User: A loop tryptophan stands out in this site on a bacterial FAD-dependent oxidoreductase, and I have a 63-residue minibinder against it.

Target: MAVELEGRLEEVVDHGADTRSLFLRLPVDLDFRPGQFISCQLPVGGKTLIRPYSIASSPEESRRLEILLNLVPGGPGSHYLFGLPLGATVRLTGPWGSFVLERAPEAETVFLADGTGIAPIRPMLRRALATATRHPLRLLAAAASPERVLFRAEIEALVRAHPAFRWDHVSSGALKDEVTRRYVEADADRSRRFFICGVGAVVPTLRDLLRGAGYERRAVQYEKW

Starting binder: MEVEINLSELMESDDYDDLHSLYDFIERKLEDASFKDQEEAAQILYEALGQDDDEDKIVRFRF

Co-folded model of the target and the binder:
């Protein structure tokens, strides 16, 4: 059930390339599922705008939300948030969204993240790994270079801690071809589950590719930002 | 005030491409509504647009 809260900006992490994490301290727990988003009420130019941001932190961190965002040219919401000083408050509502990890993995599960689309996928991955699943968990993270993969050190630590988990960096623009080779052409297994998130046309492209290859509609979940 | 949105027209338009553009669209279309009503509309459209697009659907909002 959605609630209205005031979050206090207590930390900013600059990832470079006009990408930042904002950490919002909440006065009470926010009960959300991995993959959900909040809606921020942003006072800009004498108006209040509402803008959605994926929750990049885990539900177990229920009072300290991380949101991950790019500075969007001409985007008043992102410019407002990038300009906030530490200690400023942000009114928000949530949790919202239906792009969620509902249950423990029942089959090999593949997370496909394009750039900042990793934001809702990160808590999904951490929740799936916490279930101690025997099913393979895979992440393909698309970025301009391996050094640009967000949360890379954390992802590497998860690989070391969890035998069922593997990940690879994929060059921007190569994600479709890699998914085709691994999950369409390599075998006839169509029981896998996919969670796809990113910006731009790659998201519907991957959805259509996988569904057209015989994966069930509900096995291919996605959200485009 | 009552606003009607045809989902097929929205999906074919330049006004909708992703979750961010959906919120931009709501800001323009329902500019006179409260942000609570804008958020409700956004969530109704988010859920409707995430489903099957076999049929023309009209979503109506009253404020």

Expert: The structures and binding outcomes here are all predictions, with no measurements behind them. Each candidate makes a substitution in the template, the best design so far, and is compared with it.

User: Say we engineer F35V into the binder. Gain, loss, or no real change?

Expert: A predicted gain, so F35V enters the template. Valine, in helix 3, keeps phenylalanine's contacts with target Q41 and T48. Binder E39 leaves target W96 but gains hydrogen bonds to Q41 and T93, so the smaller neighbour may let it settle better.

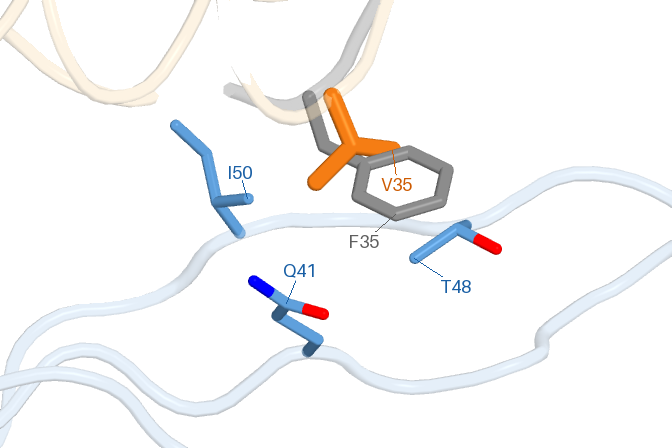
F35V, with the old side chain gray, the new one orange, and target Q41, T48 and I50 blue. Dashes in these pictures mark polar contacts in a single prediction; a bond that most other predictions lack is treated as absent in the text.

User: Is E39G deleterious to binding?

Expert: Yes, severely, by prediction. This helix 3 glutamate hydrogen-bonds to target S39, Q41 and T93, whereas glycine only grazes I50 and W96. Losing that polar network is the likely cost, and glycine may also loosen the helix.

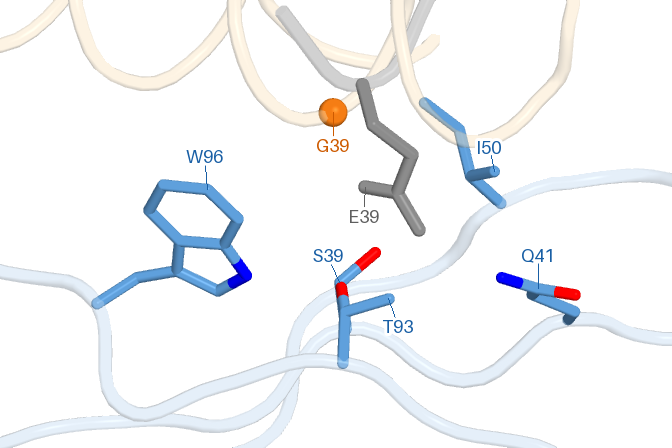
E39G beside target S39, Q41, I50, T93 and W96.

User: Could D18W weaken the interaction?

Expert: Yes, it is expected to. The binder's loop aspartate rests against target K224 and W225, while tryptophan keeps only K224. Salt bridges from binder D17 to target K224 and binder D52 to target R211 also disappear, suggesting that the bulky ring disturbs the fit.

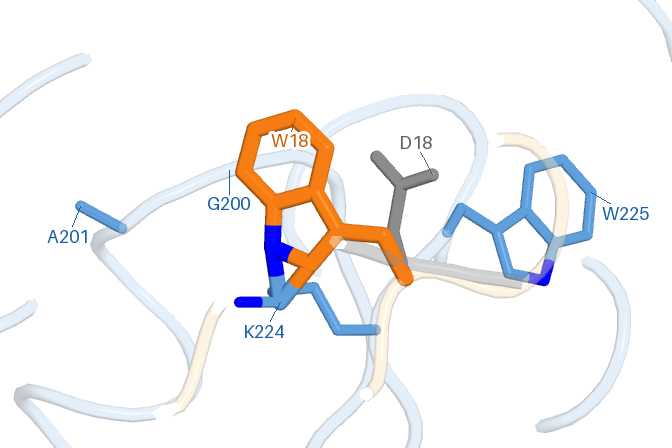
D18W with target G200, A201, K224 and W225.

User: Is the E27Q candidate worse at binding than the template?

Expert: No, it is predicted to be better, and E27Q is carried forward. This helix 2 position trades a salt bridge with target R51 for hydrogen bonds to the backbone of T48 and I50, and now leans on I50 as well as L49. Glutamine's amide can donate hydrogen bonds to backbone carbonyls, which glutamate cannot, and that plausibly explains the gain.

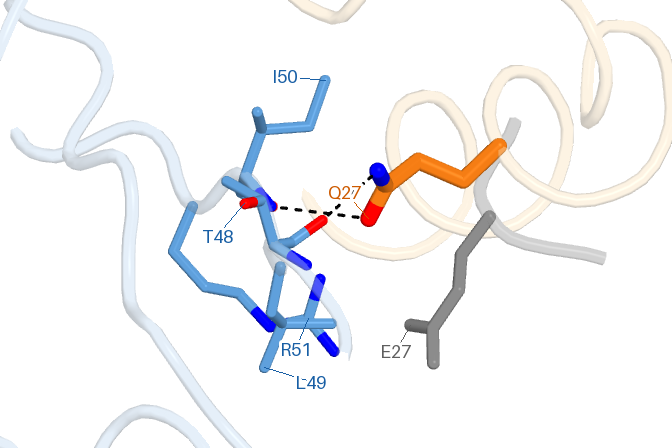
E27Q beside target T48, L49, I50 and R51.

User: What happens to binding if we go with E39G on this new template?

Expert: Predicted binding gets much weaker. The bonds to target S39, Q41 and T93 vanish again, and binder Y46 loses its hydrogen bonds to the target backbone at S98 and F99. Binder Q27 apparently cannot compensate.

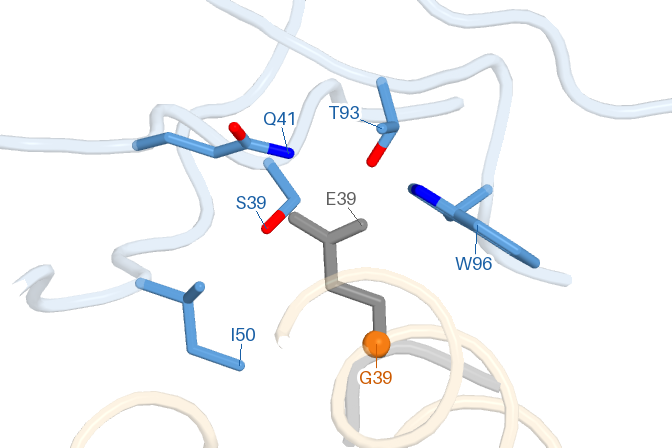
E39G among target S39, Q41, I50, T93 and W96.

User: What does E39D do to the strength of the complex?

Expert: It weakens the modelled complex greatly. Aspartate retains the charge and the hydrogen bonds to target S39 and T93, but loses Q41 and I50. It is one methylene shorter, so reach seems to matter here.

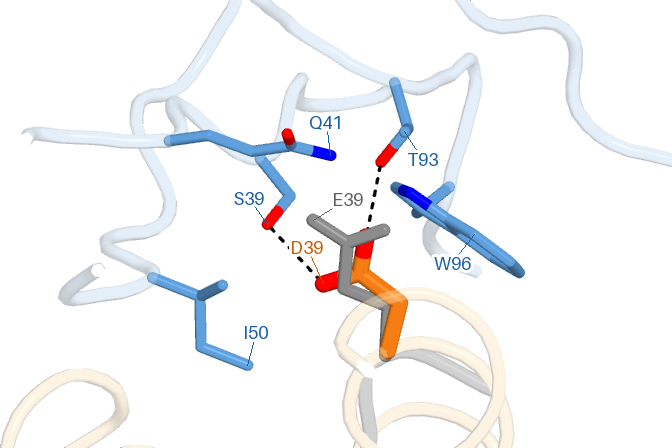
E39D with target S39, Q41, I50, T93 and W96.

User: Say we put L19P into the binder. Gain, loss, or no real change?

Expert: A large predicted loss. Leucine, at the start of helix 2, nestles among target F37, P52 and W225 and makes a backbone-to-backbone hydrogen bond with K224. Proline keeps only W225, and binder D17 loses its salt bridge too. Proline's constrained ring and missing amide hydrogen probably disrupt the backbone pairing.

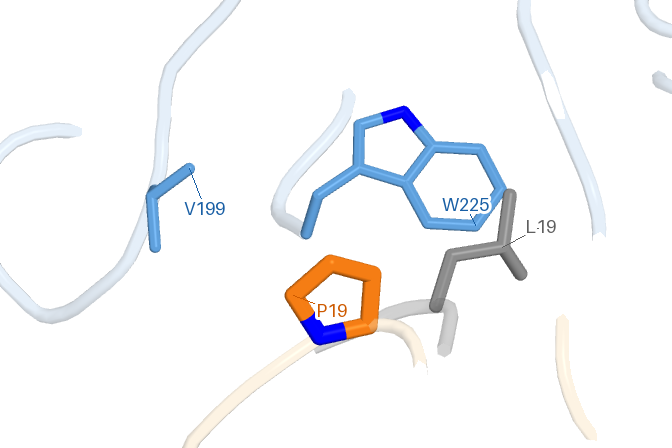
L19P near target V199 and W225, with the old binder laid onto the new pose.

User: Is D17E deleterious to binding?

Expert: No, it is computed to be neutral, and the template keeps D17. This loop position loses its salt bridge to target K224 but retains a backbone hydrogen bond to it, suggesting that the bridge contributes little.

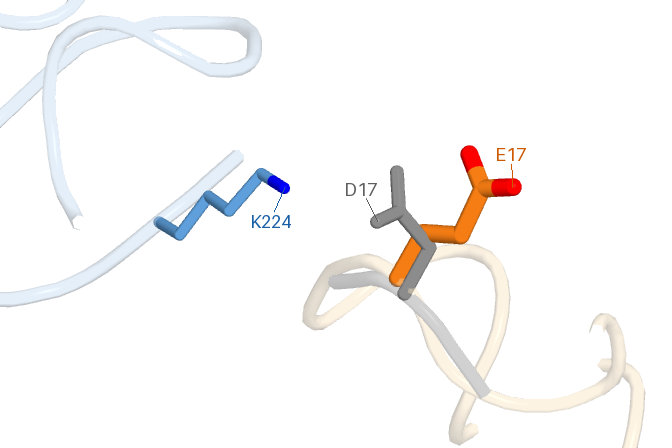
D17E beside target K224.

User: Could Q27V weaken the interaction?

Expert: Yes, that is the prediction. Valine still touches target L49 and I50, but its side chain cannot hydrogen-bond to the backbone there. Binder H20 gains bonds to target R51, apparently too little to replace the amide.

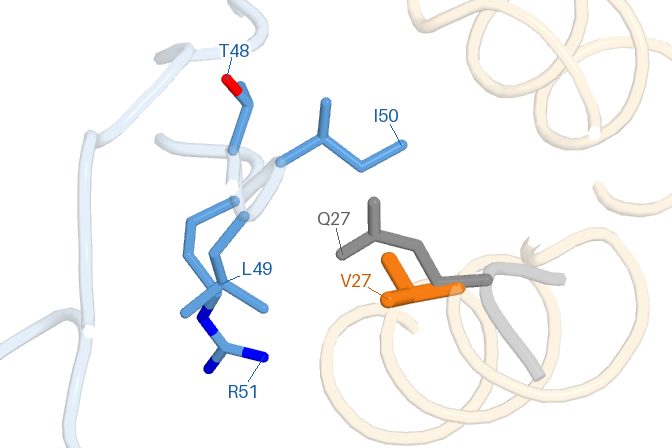
Q27V with target T48, L49, I50 and R51.

User: Is the L19V candidate worse at binding than the template?

Expert: No, it is predicted to be equivalent, and L19 stays. Valine exchanges target F37 for E223 while keeping P52, W225 and the backbone bond with K224. Taken with proline, this suggests that backbone pairing matters more than the exact aliphatic shape.

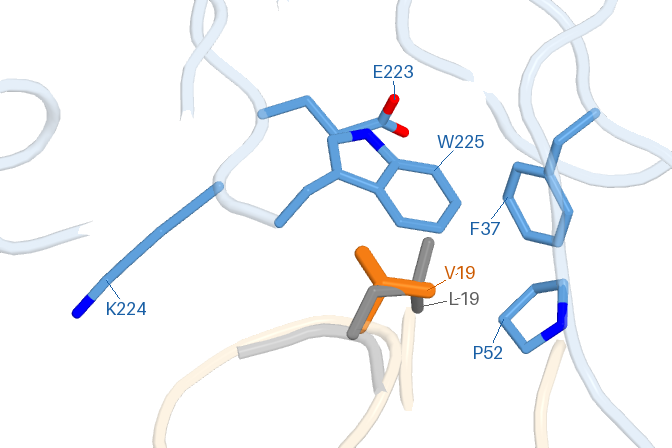
L19V among target F37, P52, E223, K224 and W225.

User: What happens if we go with Y46F?

Expert: Modelled binding gets weaker. The helix 3 tyrosine lies against target F37, G97, S98 and E223, hydrogen-bonding to E223 and the backbone of S98 and F99. Phenylalanine merely touches E223, so the hydroxyl probably both supplies bonds and positions the ring.

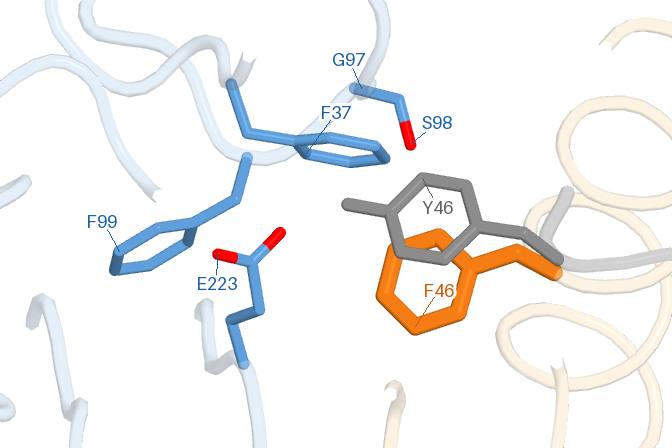
Y46F beside target F37, G97, S98, F99 and E223.

User: What does D18S do to the strength of the complex?

Expert: It weakens it in the prediction. Serine touches target K224 and W225 just as aspartate does, so the contacts don't explain this. Since tryptophan also fares worse, a negative charge near that lysine may help.

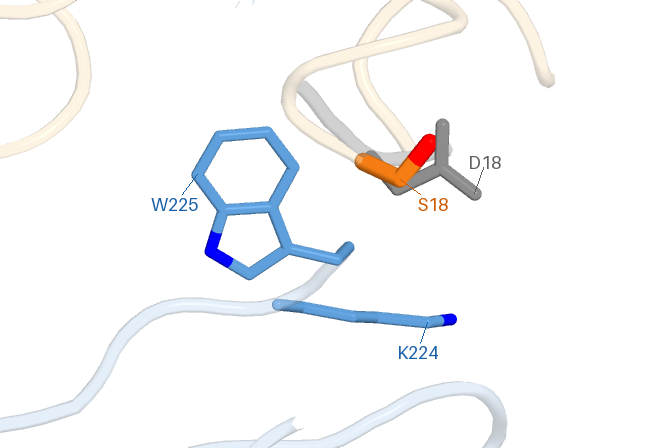
D18S with target K224 and W225.

User: Say we engineer in E39R. Gain, loss, or no real change?

Expert: A large computed loss. Arginine keeps a hydrogen bond to target Q41 but loses those to S39 and T93. Those hydroxyls probably suit an accepting carboxylate better than a long, positive hydrogen-bond donor.

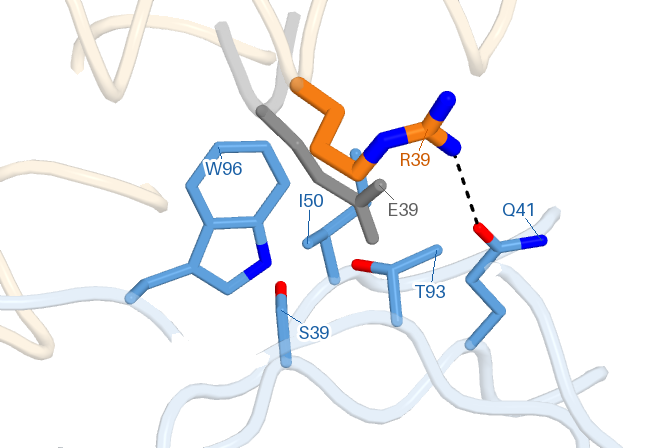
E39R among target S39, Q41, I50, T93 and W96.

User: Is Q43V deleterious to binding?

Expert: Yes, the predicted harm is large. The helix 3 glutamine rests on target W96 and hydrogen-bonds to the backbone of G97. Valine keeps W96 and adds F37, but loses that bond. Extra nonpolar contact seems a poor exchange, and valine is also less suited to helices.

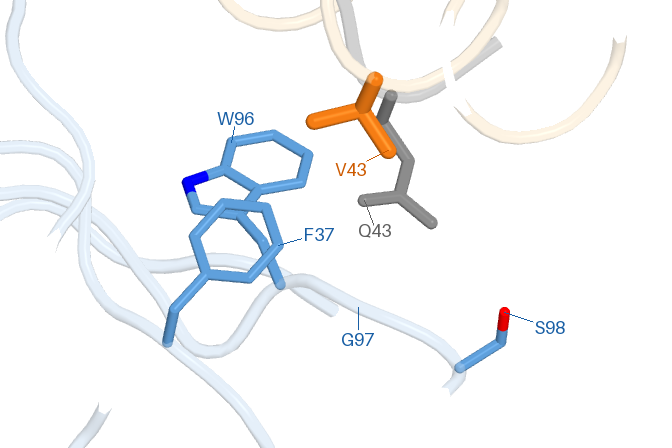
Q43V beside target F37, W96, G97 and S98.

User: Could E40L weaken the interaction?

Expert: Yes, it is expected to. This helix 3 glutamate lies against target W96, while leucine finds no lasting contact. Binder E39 also loses its contact with target W96, and binder Q43 its bond to target G97, so the cost may come through these neighbours.

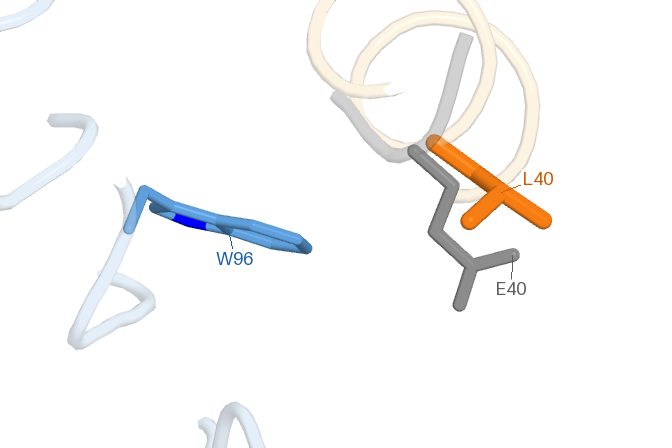
E40L with target W96.

User: Is the Y23K candidate worse at binding than the template?

Expert: Yes, far worse by prediction. The helix 2 tyrosine covers target F37, I50 and P52. With lysine, the binder cannot be placed reliably, so its new contacts are unknown. A flexible, charged side chain presumably suits this hydrophobic patch poorly.

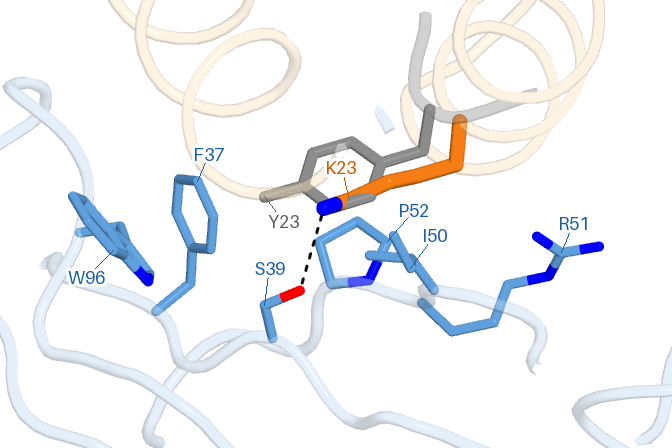
Y23K with target residues including F37, I50 and P52.

User: What happens to binding if we go with Y23Q?

Expert: It is predicted to get much weaker. Glutamine keeps target I50 and P52 but misses F37, which binder Y46 also stops touching. Together with lysine, this suggests that the patch needs a broad nonpolar surface like tyrosine's ring.

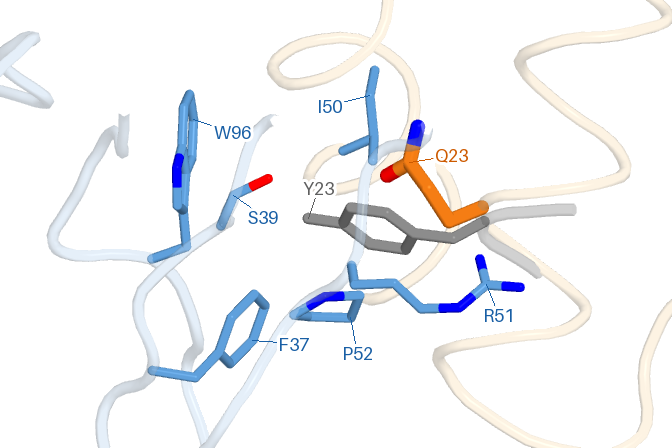
Y23Q with target residues including F37, I50 and P52.

User: Which design comes out best overall?

Expert: The template carrying F35V/E27Q, which is predicted to bind better than the start and has a confidently modelled interface.

Final binder: MEVEINLSELMESDDYDDLHSLYDFIQRKLEDASVKDQEEAAQILYEALGQDDDEDKIVRFRF

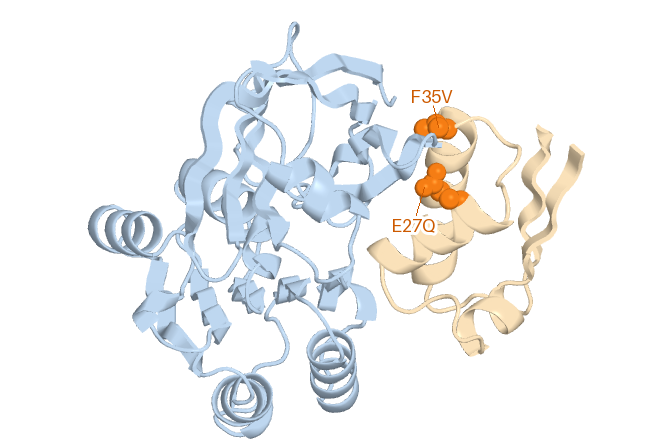
The whole final complex, with the target pale blue, the binder pale orange and the F35V/E27Q side chains as orange spheres.

User: What does this target want from a binder?

Expert: The predictions favor covering the target's hydrophobic F37, I50 and P52 and surrounding that patch with well-placed hydrogen bonds, many to the target backbone.

On binder helix 2, that means tyrosine at 23, a glutamine amide at 27, and leucine or valine at 19 with its backbone free to pair with target K224. In the preceding loop, aspartate is preferred at 18, while 17 accepts either acidic residue.

On binder helix 3, they favor valine over phenylalanine at 35, and a full-length glutamate at 39 to reach target S39, Q41 and T93. Binder E40, Q43 and Y46 engage the target loop from W96 to F99, with the amide at 43 and the hydroxyl at 46 worth keeping.

The predictions argue most strongly against proline at binder position 19, lysine or glutamine at 23, shortening or reversing the charge of 39, and valine at 43.